User: This site asks two things of a binder at once. It has to cover greasy side chains, including an exposed phenylalanine on a loop, and it has to satisfy the polar backbone and charged groups right beside them. The target is a CBS domain-containing protein from a bacterium, and the binder is a 94-residue minibinder.

Target sequence: MDVQEIMTPNPYCLNITDTIQHAAQEMKQHNIGVLPVCAGDTLAGIITDRDIVLGCVASGSLPGQCLVKEYMTANPFNVSPQTNIEEALQVMSREQIRRLCVIQNGHVVGMLSLGDLVQHLPNDSRISQALAQISEPVRGQLPVGVA

Starting binder sequence: PGRVLRLLERAARSRDPREAYRLRREAHAEFQRAEPRLSLRDRQAVQNIGYLLDAFERMVDENGGRPSREIEAAKYVIVKNQRIVYERNRDLFD

Here is the predicted structure of the unmutated complex.
């Protein structure tokens, strides 16, 4: 089973010149917490409601004066439409992420969530292991890394 | 310093947009040669930088070579992403 069979196709995409206020309005209108950001039709990044709160709002910046390109995560992890769904789950587990952009020739053709995978994967230990790993603290950040 | 850093620094200092773009394409080729040794994150970053360079070129051509907010924003993303890939992989490129 390939990612294209279960993904959310043709997601709404922000432009890199859109304001944070516009991004928040689109998230509210579509009841979603994450949007891809594009330069023309090419994936440039991904932005979440958390990025807006922690990046723009918490710094005291005005959402109408801030651009998404400044707060987005550049080079988000992605998969192809033909990627096998078990492989997509392993990417989410290894990178500790719950969403992937689906990219064909640099274009955003879909969004894939952990929920999409869980609905279409066998209910077995691989799902339980992936959920546990995704929920753990970020890898490589050990308390002793400060010294 | 290694070839990638020299290319990126020359591109940043260049006052000729065509030269700067050419130098960033050369740096991109160096990133592509290193792809087998890069992490998944950085291999995908390099692939996306390639698509962004292509998109930038199309935007410039469609705008008759004139600047625009969208063209400058695309340039900002390319510049930032090439620096990030370089900085995360100094051991390969220095």
């Amino acid at each position: 089973m390939d990612v294209q069979e279960i993904m959310t196709p043709n997601p709404y995409c922000l432009n890199i010149t859109d304001t944070i206020q516009h991004a928040a309005q689109e998230m509210k209108q579509h009841n979603i917490g994450v949007l891809p950001v594009c330069a023309g039709d090419t994936l440039a990044g991904i932005i979440t409601d958390r990025d807006i709160v922690l990046g723009c709002v918490a710094s005291g910046s005005l959402p109408g004066q801030c651009l998404v390109k400044e707060y987005m995560t550049a080079n988000p992890f992605n998969v192809s439409p033909q990627t096998n769904i078990e492989e997509a789950l392993q990417v989410m587990s290894r990178e500790q992420i719950r969403r992937l952009c689906v990219i064909q020739n640099g274009h955003v053709v879909g969004m894939l969530s952990l929920g999409d995978l869980v609905q279409h994967l066998p209910n077995d230990s691989r799902i339980s292991q992936a959920l546990a790993q995704i929920s753990e603290p970020v890898r490589g950040q050990l308390p002793v890394g400060v010294a | 310093p290694g070839r990638v850093l020299r290319l990126l620094e020359r591109a940043a200092r260049s006052r000729d947009p065509r030269e700067a773009y050419r130098l960033r394409r050369e740096a991109h080729a160096e990133f592509q040669r290193a792809e087998p040794r890069l992490s998944l994150r950085d291999r995908q970053a390099v692939q996306n930088i390639g698509y962004l360079l292509d998109a930038f070129e199309r935007m410039v051509d469609e705008n008759g070579g004139r600047p625009s907010r969208e063209i400058e924003a695309a340039k900002y993303v390319i510049v930032k992403n090439q620096r990030i890939v370089y900085e995360r992989n100094r051991d390969l490129f220095d």

How does the starting binder meet that surface, and how far can the effects we discuss be trusted?

Expert: It uses two helices. On helix 3, the binder's Arg41 lies against the target's Phe77, Ala45 against Asn75, Leu52 against Thr42 and Ala44, and Met59 against Ala39, while Asn48 hydrogen-bonds to the backbone of Leu43. On helix 4, Ala73, Tyr76 and Val77 cover Ile16, Lys69 and Met72, and Asn81 bonds to Asn75. The structures are computed, and every effect is read from a model's score for the interface, with no experiment behind it.

User: Step one is Ala45 to Lys, in the middle of helix 3. Does it make this binder stickier to the target?

Expert: No, it is predicted to be much less sticky, so the starting design remains the parent. Ala45 rests on the target's Asn75, whereas the model can't place Lys45 with confidence. A long, charged chain may be hard to accommodate among the neighbours present here.

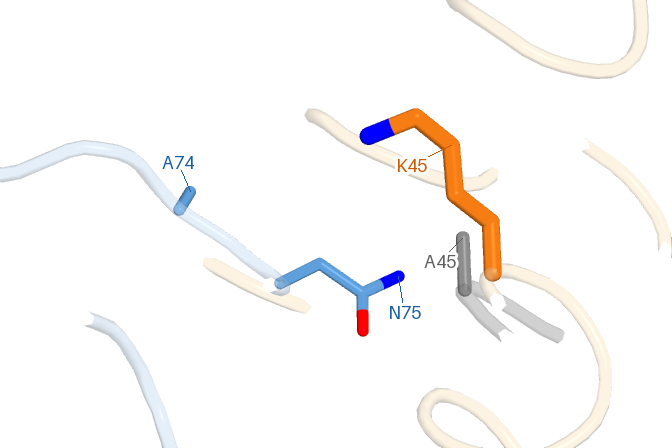
Ala45 to Lys on the binder, with the old side chain in gray, the new one in orange, and the target's Ala74 and Asn75 in blue. Only one of the repeated predictions is pictured each time, with dashes for its possible hydrogen bonds; a bond that most other predictions lack is treated as absent in the text.

User: Step two is Arg41 to Gln, one helical turn before Ala45. Rank it against the parent: which binds the target more strongly?

Expert: The parent does, by a plain margin in the prediction, and it stays. Arg41 and Gln41 both lie against the target's Phe77, and the binder's Val77 even picks up Ala44. The contacts therefore don't explain the drop.

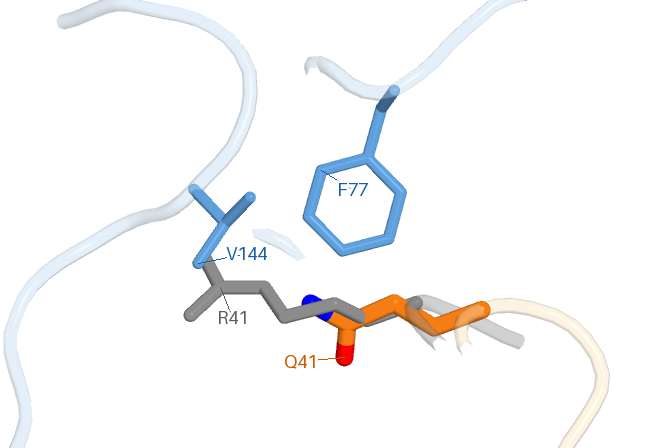
Arg41 to Gln on the binder, with the target's Phe77 and Val144.

User: Step three is Tyr76 to Phe on helix 4, which removes only a hydroxyl. Does the variant lose or gain affinity relative to the parent?

Expert: Neither, as far as the model can tell: the two come out about equal, and the parent is kept. Tyr76 and Phe76 both lie against the target's Lys69. The ring probably does the work here, with the hydroxyl adding little.

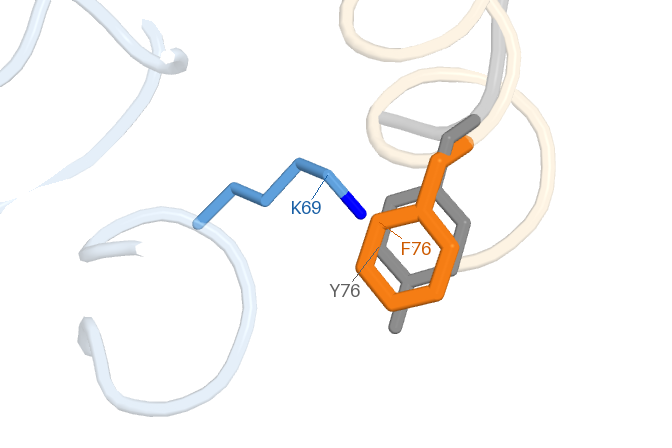
Tyr76 to Phe on the binder, with the target's Lys69.

User: Step four makes two swaps together, Arg41 to Leu on helix 3 and Glu70 to Val on helix 4. How would binding shift if the binder took on both?

Expert: It would likely weaken, and by a lot, so the parent is unchanged. Arg41 covers the target's Phe77, and Glu70 lightly brushes Asn15, Ile16 and Thr17. Neither replacement is placed reliably. Losing two charged side chains at once may be part of the cost, but the pair can't tell us which swap matters more.

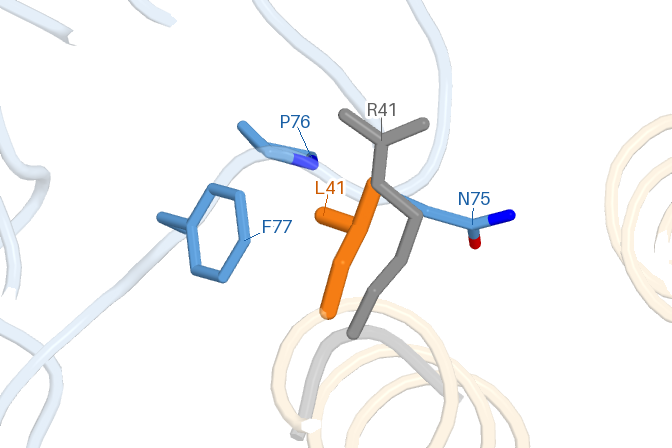
Arg41 to Leu on the binder, with the target's Asn75, Pro76 and Phe77.

User: Step five is Arg58 to Met, further along helix 3. Does it reduce binding to the target?

Expert: Yes, the model expects a plain reduction, and the parent stands. Arg58 has only a glancing contact with the target's Thr42, and Met58 has no dependable position. A greasy chain is probably a poor stand-in for a charged one beside a polar threonine.

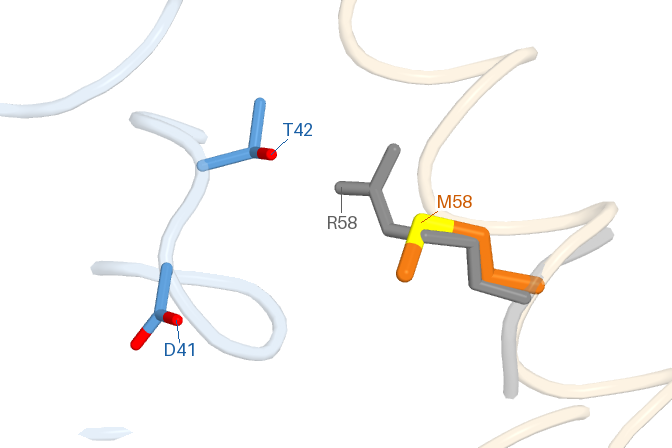
Arg58 to Met on the binder, with the target's Asp41 and Thr42.

User: Step six is Asn48 to Met, at the centre of helix 3. Does this swap make the binder stickier?

Expert: Yes, it is predicted to be plainly stickier, and the Met48 design becomes the parent. Asn48 hydrogen-bonds to the backbone of the target's Leu43. Met48 gives up that bond and lies against Leu43 instead, so greasy contact may more than repay the lost bond in this context.

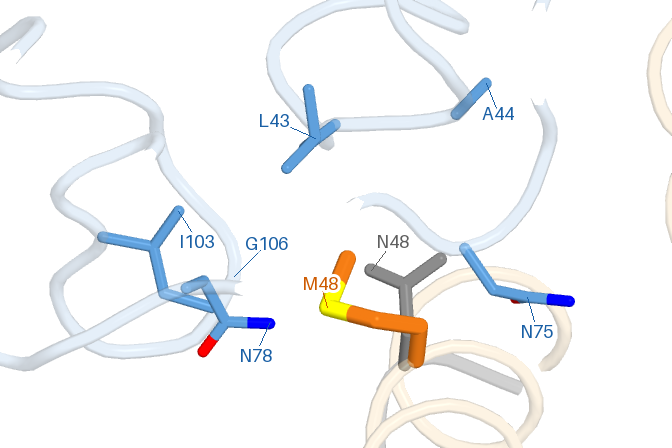
Asn48 to Met on the binder, with the target's Leu43, Ala44, Asn75, Asn78, Ile103 and Gly106.

User: Step seven pairs Tyr51 to Glu on helix 3 with Arg69 to Met on helix 4. Ranked against the Met48 parent, which binds more strongly?

Expert: The parent, by a large predicted margin, so it carries on. Tyr51 covers the target's Asn105 and Gly106, while Arg69 just grazes Thr17. Neither new side chain is positioned with confidence. Replacing a broad aromatic ring with a small charged group could well cost contact, though the two swaps aren't separated.

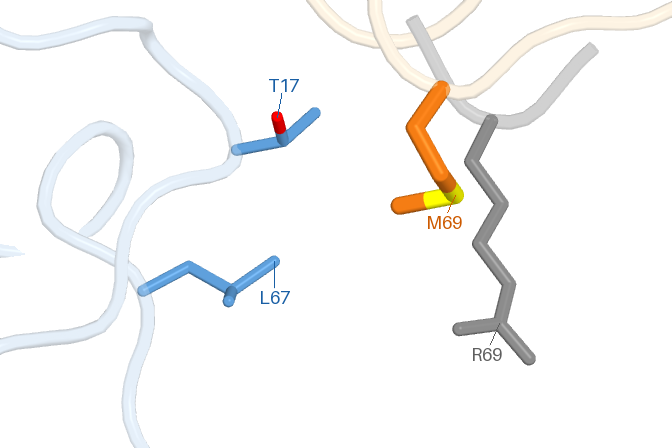
Arg69 to Met on the binder, the variant laid onto the earlier design's pose, with the target's Thr17 and Leu67.

User: Step eight is Ala73 to Asn, on the face of helix 4 that meets the target. Does that variant lose or gain affinity?

Expert: It loses affinity, plainly, in the prediction, and the parent holds its place. Ala73 touches the target's Ile16 and Lys69. Asn73 keeps Ile16 and gains a hydrogen bond to Asn15, but gives up Lys69. Elsewhere, the binder's Leu52 loses Ala44, and Val77 exchanges Met72 for Ala44. The bulkier, polar side chain seems to disturb more packing than its new bond repays.

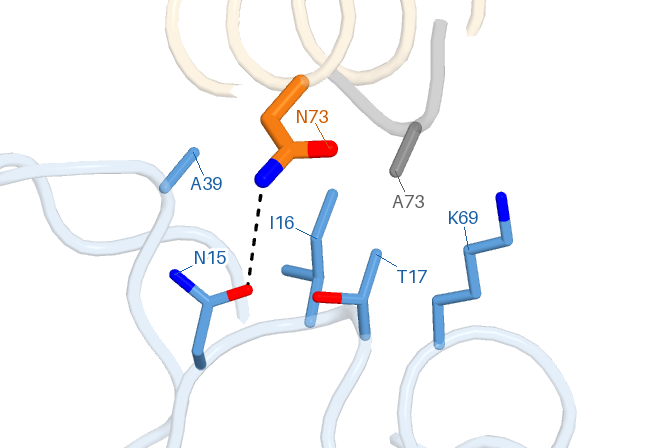
Ala73 to Asn on the binder, with the target's Asn15, Ile16, Thr17, Ala39 and Lys69.

User: Step nine is Leu40 to Phe, near the start of the contacting stretch of helix 3. How would binding shift?

Expert: It would probably strengthen, by a plain step, and Phe40 joins Met48 in the new parent. Leu40 already sits against the target's Phe77, Val91 and Glu95; Phe40 keeps all three and adds Arg94. A larger, flat aromatic ring likely covers more of this mixed patch.

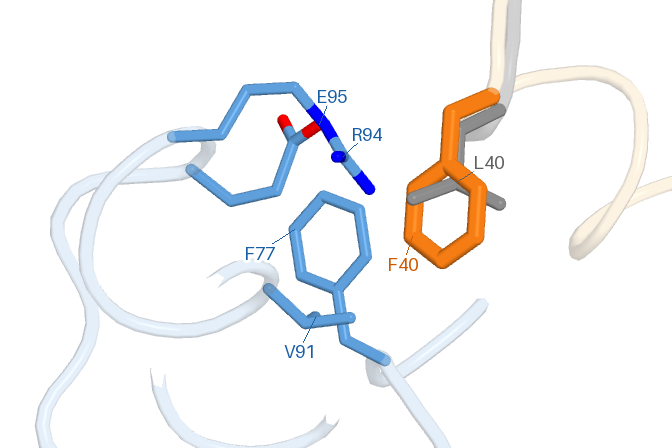
Leu40 to Phe on the binder, with the target's Phe77, Val91, Arg94 and Glu95.

User: Step ten makes three swaps: Met48 back to Asn on helix 3, plus Gln82 to Met and Ile84 to Val on helix 4. Do they reduce binding to the target?

Expert: No, together they are predicted to increase it plainly, so the new parent carries Phe40, Asn48, Met82 and Val84. Asn48 recovers its hydrogen bond to the backbone of the target's Leu43. Position 82 has no steady contact before or after, and Val84 only skims Asn75. The binder's Lys80 also gains a bond to the backbone of Lys69. That regained bond may help, but the gain belongs to the trio.

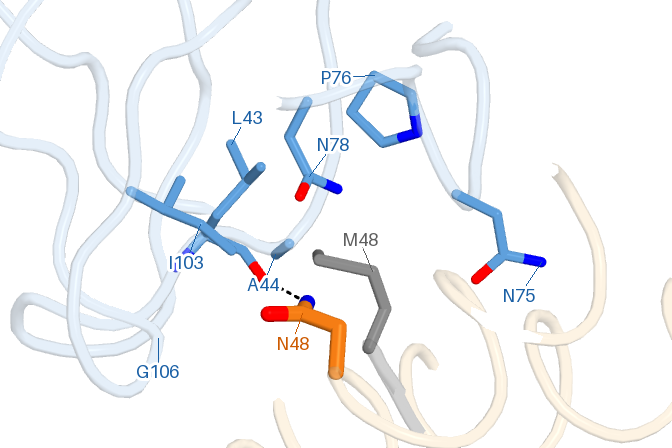
Met48 to Asn on the binder, with the target's Leu43, Ala44, Asn75, Pro76, Asn78, Ile103 and Gly106.

User: Step eleven returns to Ala45 to Lys, now on this parent. Is the binder stickier with it?

Expert: No, the model makes it much less sticky, and the parent is kept. This time Lys45 is placed: it packs against the target's Asn75, and both its side chain and its backbone hydrogen-bond there. The binder's Arg58 also forms a salt bridge with Asp41. Against that, Phe40 loses Phe77 and Lys80 loses its bond to the backbone of Lys69. These changes only partly account for so large a fall.

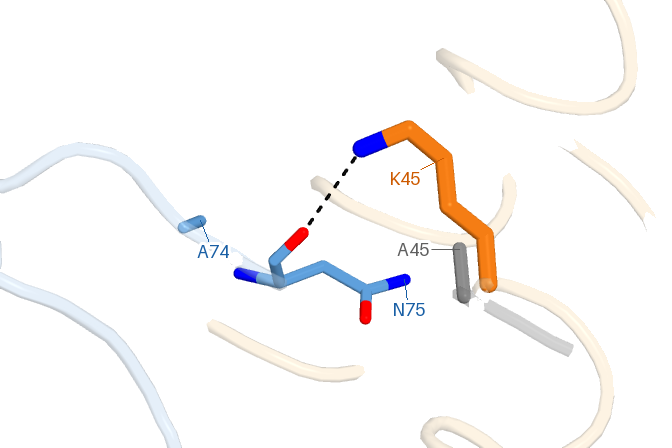
Ala45 to Lys on the binder, with the target's Ala74 and Asn75.

User: Step twelve makes the same Ala45 to Lys swap together with Arg41 to Met. Which ranks as the stronger binder, this variant or the parent?

Expert: The variant appears plainly stronger in the prediction, and it becomes the parent. Met41 covers the target's Phe77, as Arg41 did, and adds Val91. Lys45 bonds to the backbone of Asn75 and now reaches Phe77 too. Phe40 loses Phe77 and Gln44 loses Asn78, but Lys80 and Asn81 gain bonds to the backbone of Glu70 and Asn75. Since Lys45 alone did badly on the same parent, Met41 changes its effect, perhaps by removing a nearby positive charge. Met41 by itself is untested.

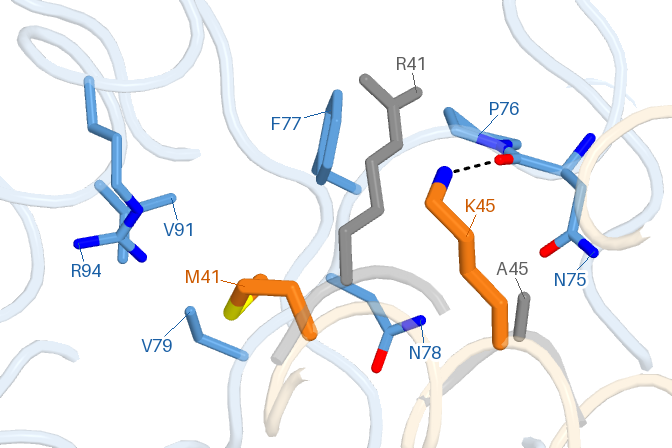
Arg41 to Met and Ala45 to Lys on the binder, the old binder laid onto the new pose, with the target's Asn75, Pro76, Phe77, Asn78, Val79, Val91 and Arg94.

User: Step thirteen is Leu52 to Met on helix 3, one greasy residue for another. Does it lose or gain affinity?

Expert: It loses affinity, and the predicted loss is large, so the parent remains. Leu52 nestles against the target's Thr42 and Ala44. With Met52 the whole pose shifts, and that side chain meets Val53 and Val57 instead. Met59 also loses Ala39. Both residues are greasy, so shape probably matters here more than polarity.

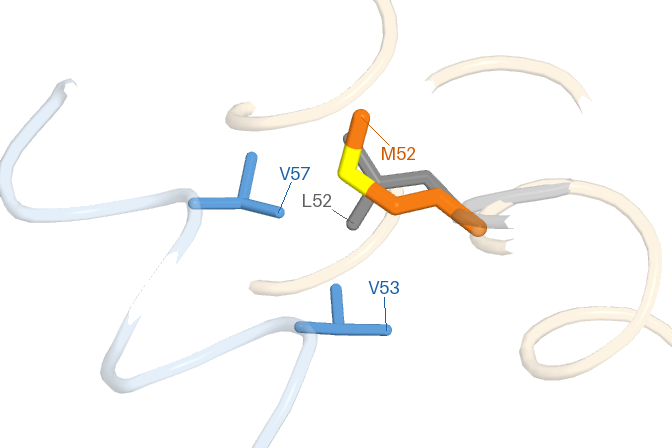
Leu52 to Met on the binder, the old binder laid onto the new pose, with the target's Val53 and Val57.

User: Step fourteen combines Glu70 to Lys with Val77 to Gln, both on helix 4. How would binding shift?

Expert: It would likely weaken a great deal, and the parent stays. Val77 touches the target's Ile16, Ala44, Lys69 and Met72, while Glu70 barely meets Ile16 and Thr17. Neither replacement settles into a reliable position. A polar glutamine looks ill suited to such a largely greasy spot, although Lys70 may share the blame.

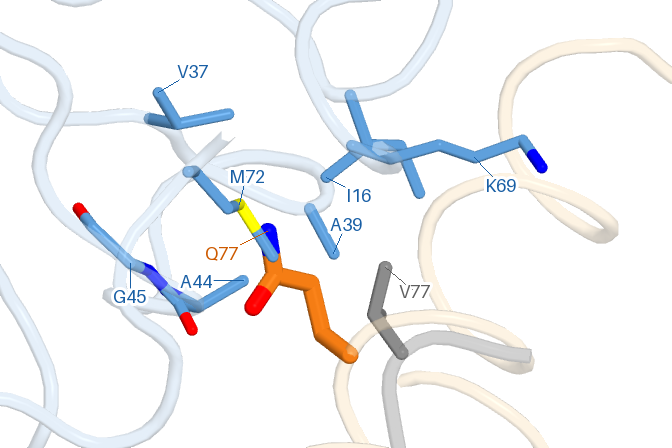
Val77 to Gln on the binder, the variant laid onto the earlier design's pose, with the target's Ile16, Val37, Ala39, Ala44, Gly45, Lys69 and Met72.

User: Step fifteen is Met59 to Leu, towards the far end of the helix 3 contacts. Does it reduce binding?

Expert: Yes, sharply, according to the model, and the parent is retained. Met59 sits against the target's Ala39, while Leu59 finds no lasting partner, perhaps because it is shorter. Lys80 gains contact with Met72, yet Met41 loses Phe77 and Lys45 loses Asn75.

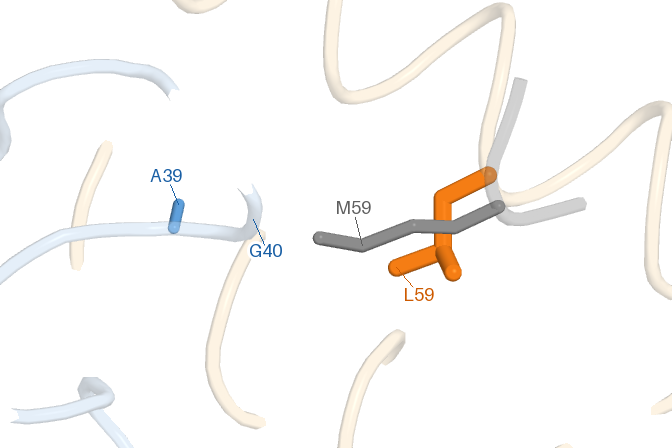
Met59 to Leu on the binder, with the target's Ala39 and Gly40.

User: Which design leads overall, then?

Expert: The one from step twelve, predicted to bind far better than the start. It carries Phe40, Met41, Lys45, Met82 and Val84, with Asn48 as it was originally.

Best binder sequence: PGRVLRLLERAARSRDPREAYRLRREAHAEFQRAEPRLSFMDRQKVQNIGYLLDAFERMVDENGGRPSREIEAAKYVIVKNMRVVYERNRDLFD

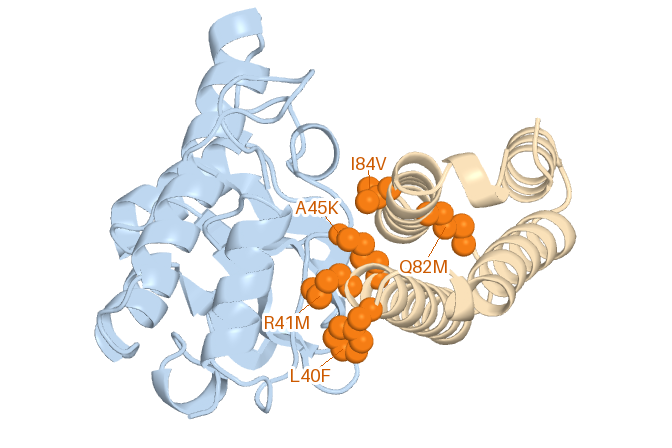
The whole complex, target in pale blue and binder in pale orange, with the side chains that differ from the start as orange spheres.

User: What does this target want from a binder?

Expert: The predictions favor a greasy core with polar contacts around it. Leu52 and Met59 carry much of helix 3, and even close greasy substitutes fare badly there. Val77 appears to do the same on helix 4, though its only test came alongside another swap. Position 73 prefers a small residue, position 76 needs a ring but not its hydroxyl, and position 40 favors a large aromatic. Tyr51 looks worth keeping, with the same caution about a paired test.

Around the target's Phe77 and Asn75, positions 41 and 45 should be chosen together: Lys45 is favored beside Met41 and disfavored beside Arg41. Position 48 can work through a hydrogen bond to the backbone of Leu43 or through greasy packing on it; the best design uses the bond. Lys80 and Asn81 add further bonds to the target's backbone, and Arg88 forms a salt bridge with Glu95, though none of these three was varied. What to avoid is a polar side chain pushed into the greasy patch, the loss of Arg58, or a lysine at 45 without a suitable neighbour.